Mutating a minibinder against lipoprotein LpqH

The starting design is an 89-residue minibinder modelled against the mycobacterial lipoprotein LpqH. All structures here are predictions, and every verdict on binding is computed from them rather than measured.

Target sequence: MHHKLIAALGAATLAASGAAACSSHHATPAAQDTVRGSGIAVARTNDATVIVDGQQHKVDGQLACTTYETDNEVGIGIGTAPKDVLIAVTLGDKPTVKRVTLQSIIGDYNLFAVYPEHGDNTATATKNGKTYTITGKAWGVNNSGQELTVPFQVTVTCP

Starting design: SEEERKERFKIYALFYSAFRKLIAEEAKEVDENGNPVYVLGGFRFDRGYLSPEKLFEKFKNSPEFREVVKKSVPEELFEKLEKVLKLLE

The two are predicted to dock like this:
């Protein structure tokens, strides 16, 4: 149904309180995830470089970089579902990688880095000004359950 | 075992893929700061929390979310998710 209720209702509940208050008086079936971003930079297009398995892939769409101060995190989103790259790194000039997802960059694989259950899917980050370079190995599966582990590198400048 | 853990995570990844396809068909939502908000059945996920493991933890811990998933994903996938849930008790 309806996109016209979506942003206005959600936005009204984000008074930046951070408290675990029930934000909806309507009996939604369950608690919403916490929305906690405090600062965002958005570009309608991006010049990010996404290299997966040695091949550059164009990921069209928006770039959004959101600061989550209470979680010591910058969330970087390149593109729009279902084909996108999501990255979480720590704040500061020497970030560490918290997680990476590469959604449908190679076929229908969903690939993940810094995921403890697989041990060798690691990633590192460097930051120069507003430009992040994230390098590592990502593991994942496609819709048929076939596995893939490949190197990747993402270079992205937050607006 | 290591092999059992890897098989479980494959199911999480399949669930994540199905979830990402479902939200691509939904109306776009943003929070008050313009961040993308992923929605399924009234449940809202910000980009910072979205991963296969966190999505499955929500499935594990919320009967209400499990009902949304049951209505939204193929029956075969839902059965796999329930099997994993049983194994984890």
């Amino acid at each position: 149904m309806h996109h016209k209720l979506i942003a206005a209702l959600g936005a009204a509940t984000l008074a930046a309180s951070g408290a675990a208050a029930c934000s909806s008086h309507h009996a939604t079936p369950a608690a919403q995830d916490t929305v906690r971003g405090s600062g965002i930079a958005v570009a309608r297009t991006n010049d990010a470089t996404v290299i997966v398995d040695g091949q550059q892939h164009k990921v069209d769409g928006q770039l959004a970089c959101t600061t989550y101060e209470t979680d010591n995190e910058v969330g970087i989103g390149i593109g729009t579902a279902p084909k996108d790259v999501l990255i979480a790194v720590t704040l500061g000039d020497k970030p560490t990688v918290k997680r990476v997802t590469l959604q449908s960059i190679i076929g229908d694989y969903n690939l993940f880095a810094v995921y403890p259950e697989h041990g060798d899917n690691t990633a590192t980050a460097t930051k120069n000004g507003k430009t992040y370079t994230i390098t590592g190995k990502a593991w994942g599966v496609n819709n048929s359950g076939q596995e893939l582990t490949v190197p990747f590198q993402v270079t992205v400048t937050c607006p | 075992s290591e092999e059992e853990r890897k098989e479980r995570f494959k199911i999480y990844a399949l669930f994540y893929s199905a979830f990402r396809k479902l939200i691509a068909e939904e109306a776009k939502e943003v929070d008050e700061n313009g961040n993308p908000v992923y929605v399924l059945g009234g449940f809202r996920f910000d980009r910072g929390y979205l991963s296969p493991e966190k999505l499955f933890e929500k499935f594990k811990n919320s009967p209400e979310f499990r009902e949304v998933v049951k209505k939204s994903v193929p029956e075969e996938l839902f059965e796999k998710l329930e099997k994993v849930l049983k194994l984890l008790e």

The binder's first helix lies across the target's strands, with F9, A13 and Y16 against target F112. Its K10 and R20 form salt bridges with target E147 and D84. A binder loop carrying R47, G48 and Y49 reaches target L86, R99 and T34, and the second helix begins beside target F112 and Y115.

Each step mutates the parent sequence, meaning the best design so far, and is compared with it. Mutated positions always belong to the binder.

1. The mutations are K to R at position 10 and Y to W at position 49. K10 rests on target W139 and V141 and pairs with E147, while Y49 touches target T34 and R36. Would this be predicted to mature affinity? Result: No, predicted affinity erodes, and the parent stays. The binder shifts. R10 keeps the salt bridge and hydrogen-bonds to the backbone of target G145, but loses the packing, and W49 finds no stable partner. Either loss could be responsible.

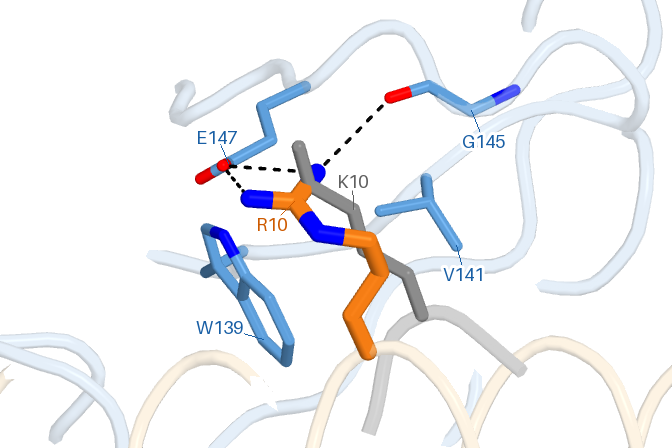
K to R at position 10 near target W139, V141, G145 and E147, with the old side chain gray, the new one orange and target residues blue. Only one of the repeated predictions is pictured each time, with dashes for its possible hydrogen bonds; some don't hold up in repeat predictions, and the text doesn't count them.

2. This step changes F to N at position 9 and S to M at position 62. F9 sits against target F112, Y115, H118 and W139, and S62 has no lasting contact. Is the variant worth synthesizing for tighter binding? Result: Probably not; predicted binding looks unchanged, so the parent stays. N9 touches target P116 and hydrogen-bonds to the E117 backbone, while M62 remains free. In the shifted pose, binder A13 reaches target W139 and binder K54 pairs with target D71, perhaps offsetting the lost ring.

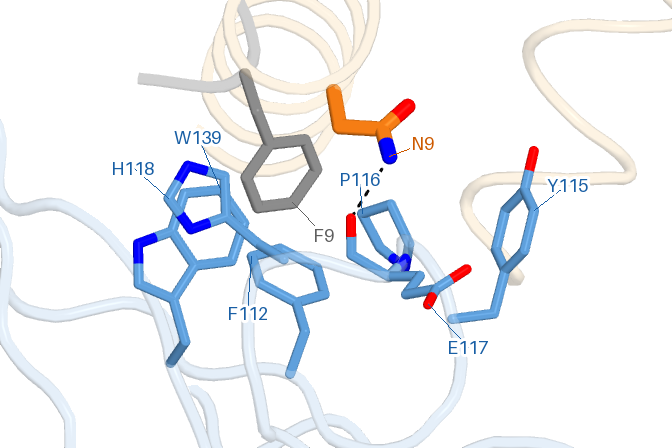
F to N at position 9, with target F112, Y115, P116, E117, H118 and W139.

3. Here the mutations are K to R at position 6, which touches target H118, and A to E at position 13, which touches target F112. Is this bad news for binding? Result: Yes, predicted binding suffers badly, and both are dropped. The model cannot place the binder reliably, so there are no new contacts to read. Forcing a larger, charged side chain against an aromatic surface at position 13 is a plausible cause, though R6 may contribute.

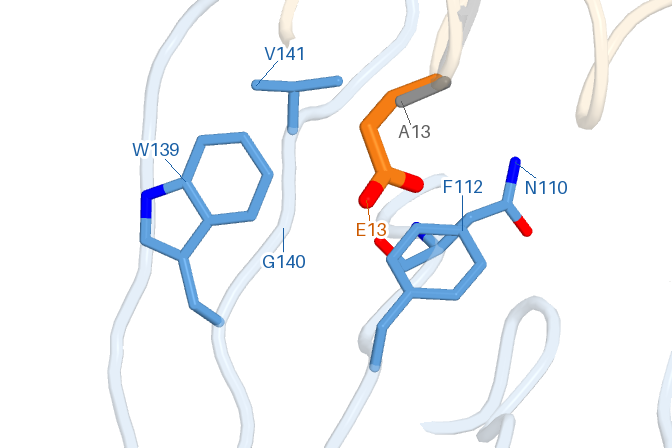
A to E at position 13, laid onto the parent's pose, with target N110, F112, W139 and V141.

4. The step changes Y to S at position 16 and R to M at position 47. Y16 lies on target T101 and F112. R47 hydrogen-bonds to the backbone of target A64 and touches G77 and L86. Where does the variant land relative to the parent sequence? Result: Below it in predicted binding, so the parent stays. S16 loses hold of the target, and M47 touches target A64 and G77 without the hydrogen bond. The binder moves, losing its links to target E147 and N110. New salt bridges to target R99 and D71 apparently cannot compensate.

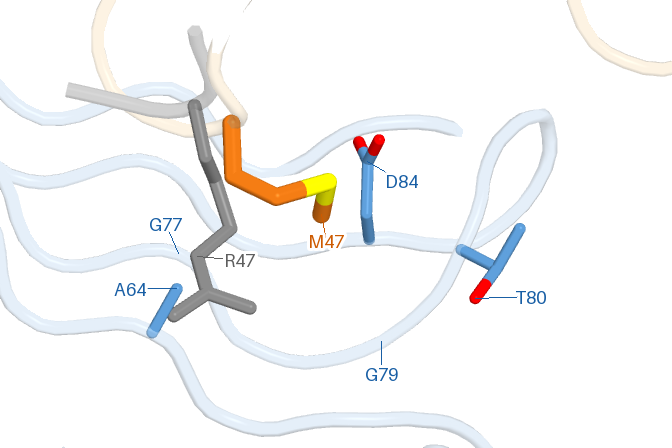
R to M at position 47, with the parent laid onto the new pose, near target A64, G77, G79 and D84.

5. The mutations are K to E at position 21, which grazes target N143, and R to Y at position 47, which contacts target A64, G77 and L86. Do they disrupt association with the target? Result: Yes, the predicted association is severely disrupted, and neither is kept. No trustworthy pose emerges. A rigid ring may be a poor substitute for arginine's flexible, charged reach, but the charge reversal at position 21 could also matter.

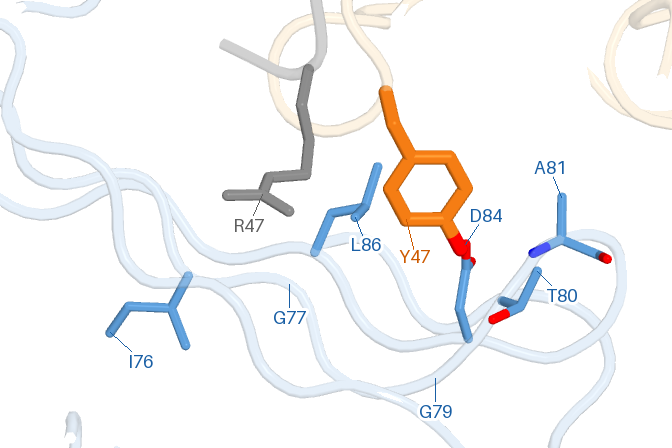
R to Y at position 47, laid onto the parent's pose, with target G77, G79, D84 and L86.

6. This step changes G to M at position 48 and Y to K at position 49. G48 makes a backbone hydrogen bond to target R99, and Y49 touches target T34 and R36. Is the variant a better, worse or equivalent binder? Result: A better binder by prediction, and it becomes the parent sequence. M48 keeps the backbone bond and spreads over target A64, Y68, G75, I76 and G77. K49 lies on target Y68 and forms salt bridges with D71 and E73, despite the like charge of R99 nearby. Binder R47 now bonds to the backbone of target G79. Added nonpolar packing and matched charges probably both help, though their shares are unknown.

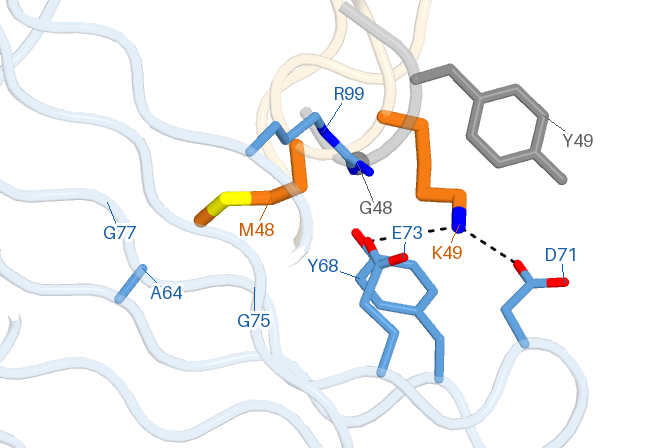
G to M at position 48 and Y to K at position 49, with target Y68, D71, E73, G75 and R99.

7. The mutations are R to N at position 20 and R to L at position 47. R20 pairs with target D84, while R47 bonds to the backbone of target G79 and touches L86. Would this count as affinity maturation? Result: No, modelled affinity falls, and the parent stays. N20 hydrogen-bonds to target Q103, and L47 only brushes L86. Removing both positive charges near acidic D84, along with the backbone bond, is the likely cost.

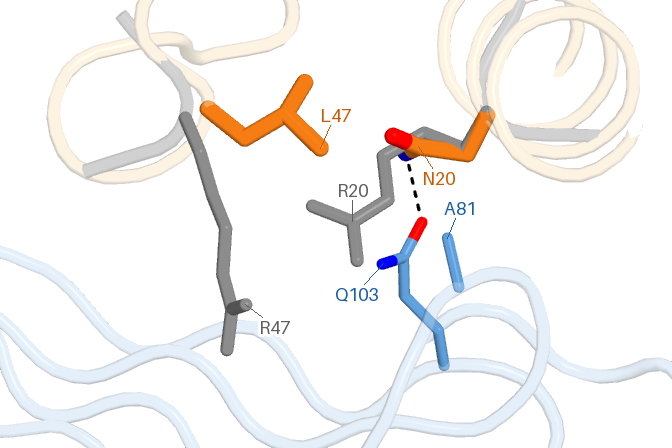
R to N at position 20 and R to L at position 47, with the parent laid onto the new pose, near target A81 and Q103.

8. Here P goes to F at position 52 and E to A at position 53. P52 rests on target F112 and Y115, and E53 on Y115. Is this variant worth making for tighter binding? Result: No, it is predicted to bind worse and is set aside. F52 touches the same partners as proline, A53 has no stable contact, and binder F9 leaves target F112. The bulkier ring may displace its neighbours, or the lost E53 contact may be what matters.

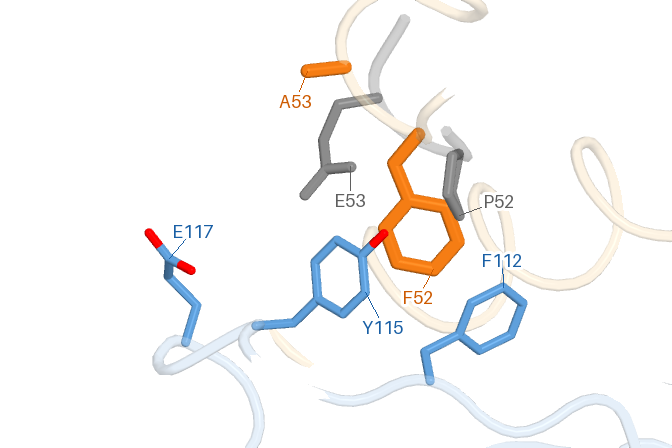
P to F at position 52 and E to A at position 53, with target F112, Y115 and E117.

9. The step changes K to H at position 10, R to S at position 20 and A to R at position 24. K10 touches target W139 and V141 and pairs with E147, R20 pairs with target D84, and A24 touches target A81 and P82. Is this bad news for binding? Result: No, the prediction is neutral, and the parent stays. H10 keeps the packing and bonds to the backbone of target G145. S20 bonds to target Q103, and R24 to target S104. These hydrogen bonds may make up for the lost salt bridges.

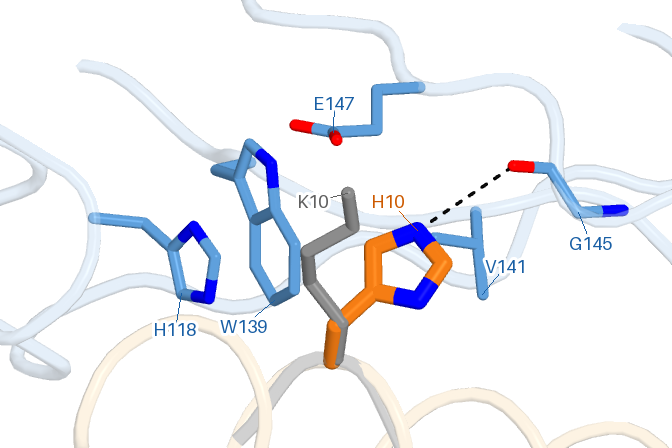
K to H at position 10, with the parent laid onto the new pose, near target W139, V141, G145 and E147.

10. The mutations are N to Q at position 33 and K to W at position 49. N33 skims target S38 and I40, while K49 lies on target Y68 and pairs with D71 and E73. Where does the variant stand against the parent sequence? Result: Far below it in predicted binding, so it is discarded. Q33 grazes target V42, and W49 again finds no partner. Binder M48 also loses its backbone bond to target R99. Tryptophan cannot pair with the acidic residues, which probably loosens the loop.

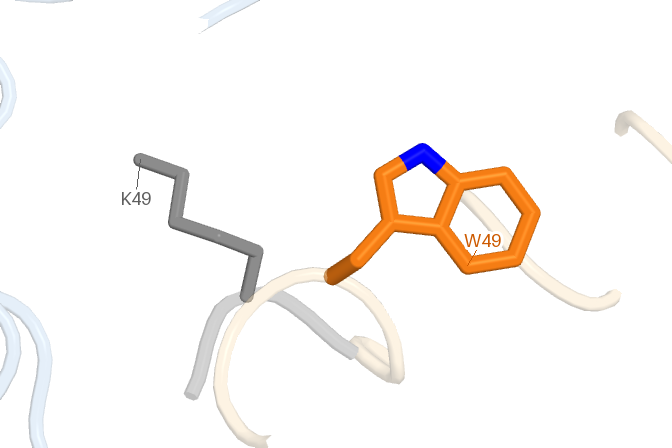
K to W at position 49, with the parent laid onto the new pose and no target residue close enough to draw.

11. This step changes L to M at position 14, D to N at position 46 and K to L at position 58. L14 touches target V141, D46 hydrogen-bonds to target Y68, and K58 has no lasting contact. Do these mutations disrupt association? Result: No, association is predicted to improve, and all three enter the parent sequence. M14 covers target V141 and G145, and binder K10 also gains G145. N46 only brushes target Y68, and L58 stays free. Methionine's reach may help, as may removing a negative charge near the acidic patch, but no mutation is isolated.

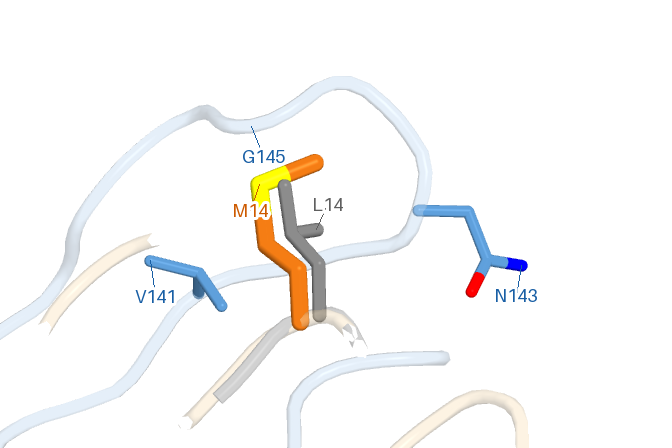
L to M at position 14, with the earlier binder laid onto the new pose, near target V141, N143 and G145.

12. The mutations are F to L at position 45 and R to K at position 47. F45 has no regular target contact. R47 bonds to the backbone of target G79, touches L86 and now pairs with D84. Is the variant better, worse or equivalent? Result: A much worse predicted binder, so the parent stays. K47 keeps target G79 and L86 but misses D84, and the first helix loses contacts with target W139, V141 and A81. Lysine may be unable to span what arginine's broad tip does. L45 still makes no contact, but could disturb the binder's own fold.

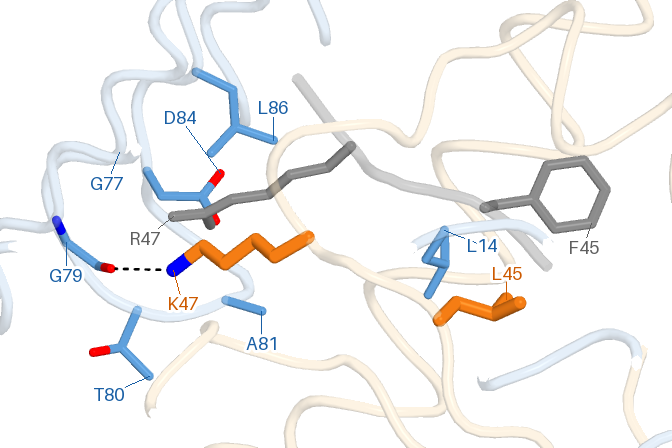
R to K at position 47 and F to L at position 45, with target G79, A81, D84 and L86.

13. Here Y goes to T at position 16 and L to I at position 58. Y16 lies on target T101 and F112, while L58 has no stable partner. Would this mature affinity? Result: No, computed affinity drops sharply, and neither is kept. T16 merely grazes target N110, I58 stays free, and the first helix loses contacts with target Y115, H118 and W139. As with serine in step 4, a small side chain seems unable to fill the ring's place.

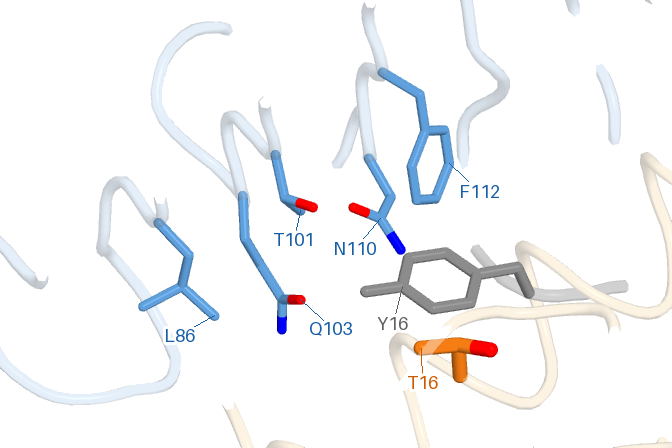
Y to T at position 16, with target T101, Q103, N110 and F112.

14. The step changes E to Q at position 29, which has no regular contact, and K to H at position 49, which touches target Y68 and pairs with D71 and E73. Is the variant worth synthesizing? Result: No, it is expected to bind worse, and the parent stays. Q29 remains free. H49 keeps target Y68 but trades the salt bridges for a hydrogen bond to E73. Shorter and mostly uncharged, histidine probably suits this patch less than lysine does.

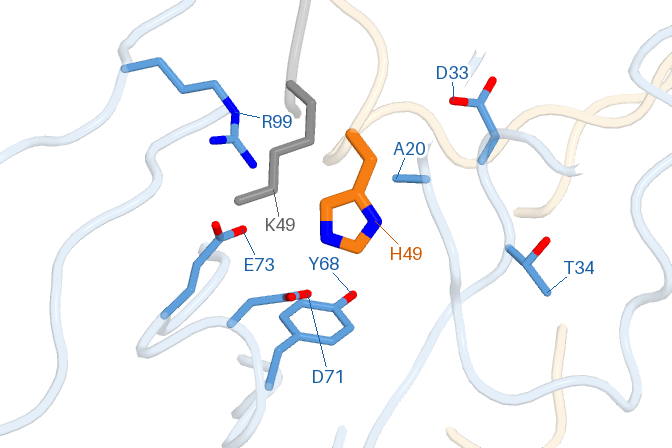
K to H at position 49, with target Y68, D71, E73 and R99.

15. The mutations are F to L at position 9 and E to D at position 29. F9 now touches target Y115 and E117, with a backbone bond to Y115, and E29 has no lasting contact. Is this bad news for binding? Result: No, predicted binding rises, and the variant becomes the parent sequence. L9 nestles against target P116, H118 and W139, while D29 stays free. Binder R5, S51 and P52 gain contacts along the same target loop, though K6 loses a hydrogen bond to H118 and K10 leaves G145. Leucine may fit here more easily than a ring while packing more than asparagine, although D29 could contribute.

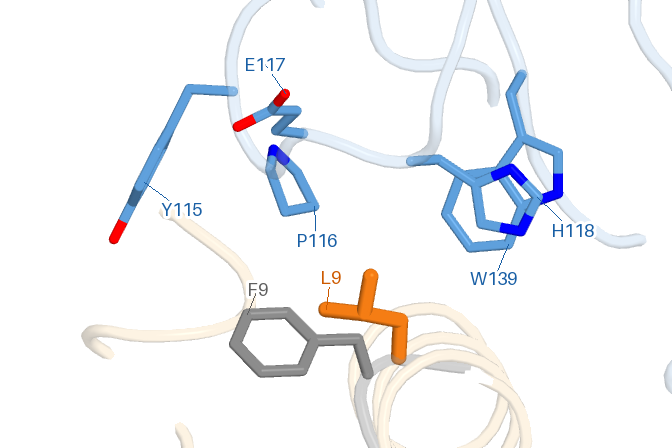
F to L at position 9, with target Y115, P116, E117, H118 and W139.

16. This step changes R to Q at position 5 and R to N at position 20. R5 bonds to the backbone of target E117, while R20 pairs with target D84 and touches Q103. Where does the variant land relative to the parent sequence? Result: Far below it in predicted binding, so both are dropped. Q5 loses contact, and N20 just skims target A81 and Q103. Binder M14 and Y16 slip off target V141 and T101. The helix probably suffers from losing separate polar anchors together, with little to replace them, unlike in step 9.

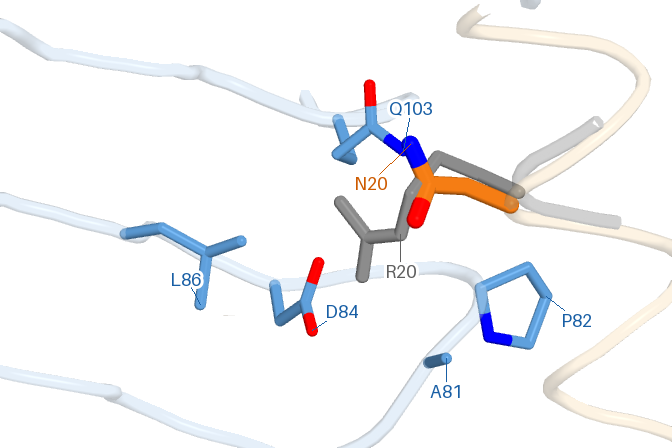
R to N at position 20, with target A81, P82, D84 and Q103.

17. The mutations are N to D at position 35, R to L at position 47 and E to Q at position 89. N35 hydrogen-bonds to target T66 and Y68, R47 holds target G79, D84 and L86, and E89 has no stable partner. Do they disrupt association? Result: Yes, the modelled association weakens, and the parent stays. D35 and L47 make only glancing contacts, Q89 makes none, and binder M48 loses target L86. The missing polar links are the likely cause, since aspartate lacks asparagine's donor group and leucine has no charge.

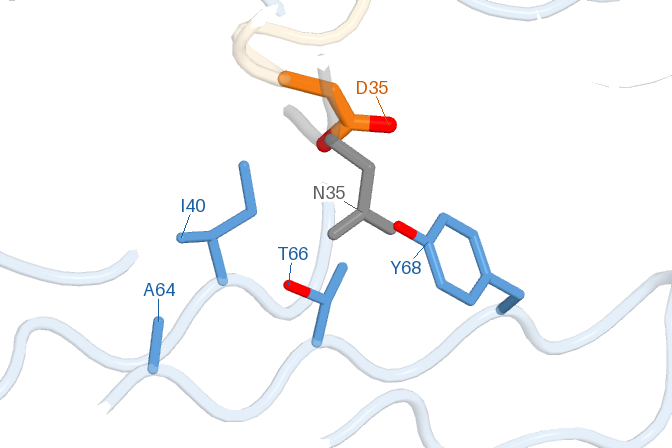
N to D at position 35, with target I40, A64, T66 and Y68.

The best design is the one from step 15, which carries the mutations of steps 6, 11 and 15. It has a confidently modelled interface and is predicted to bind far better than the starting design.

Final design: SEEERKERLKIYAMFYSAFRKLIAEEAKDVDENGNPVYVLGGFRFNRMKLSPEKLFELFKNSPEFREVVKKSVPEELFEKLEKVLKLLE

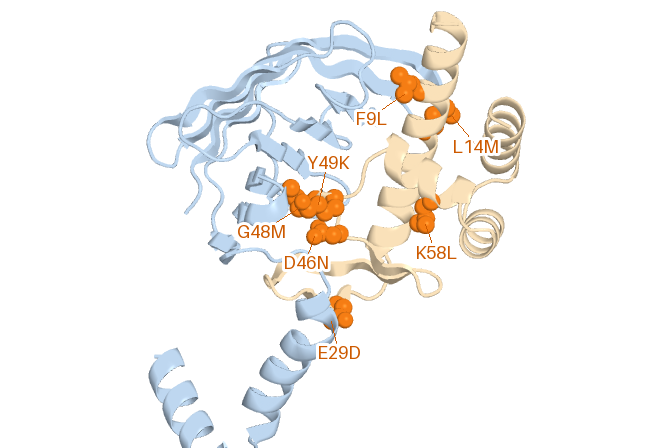
The whole final complex, with the target pale blue, the binder pale orange and side chains that differ from the start as orange spheres.

What does LpqH want from a binder? Because mutations always came in groups, each preference is an inference. Along the first helix, the predictions favor nonpolar packing around target F112, W139 and V141: leucine at position 9, a small alanine at 13, methionine at 14 and tyrosine's ring at 16. In the loop they favor arginine at 47 for target G79 and D84, methionine at 48 against target G75, I76 and L86, and lysine at 49 for target D71 and E73. Binder R5, K10, R20 and N35 add polar links, although positions 10 and 20 can change without predicted loss when new hydrogen bonds form.

The predictions disfavor glutamate at position 13, small side chains at 16, asparagine at 20, tryptophan or histidine at 49, and the combination of F52 and A53. Every variant that replaces R47, even with lysine, is predicted to bind worse.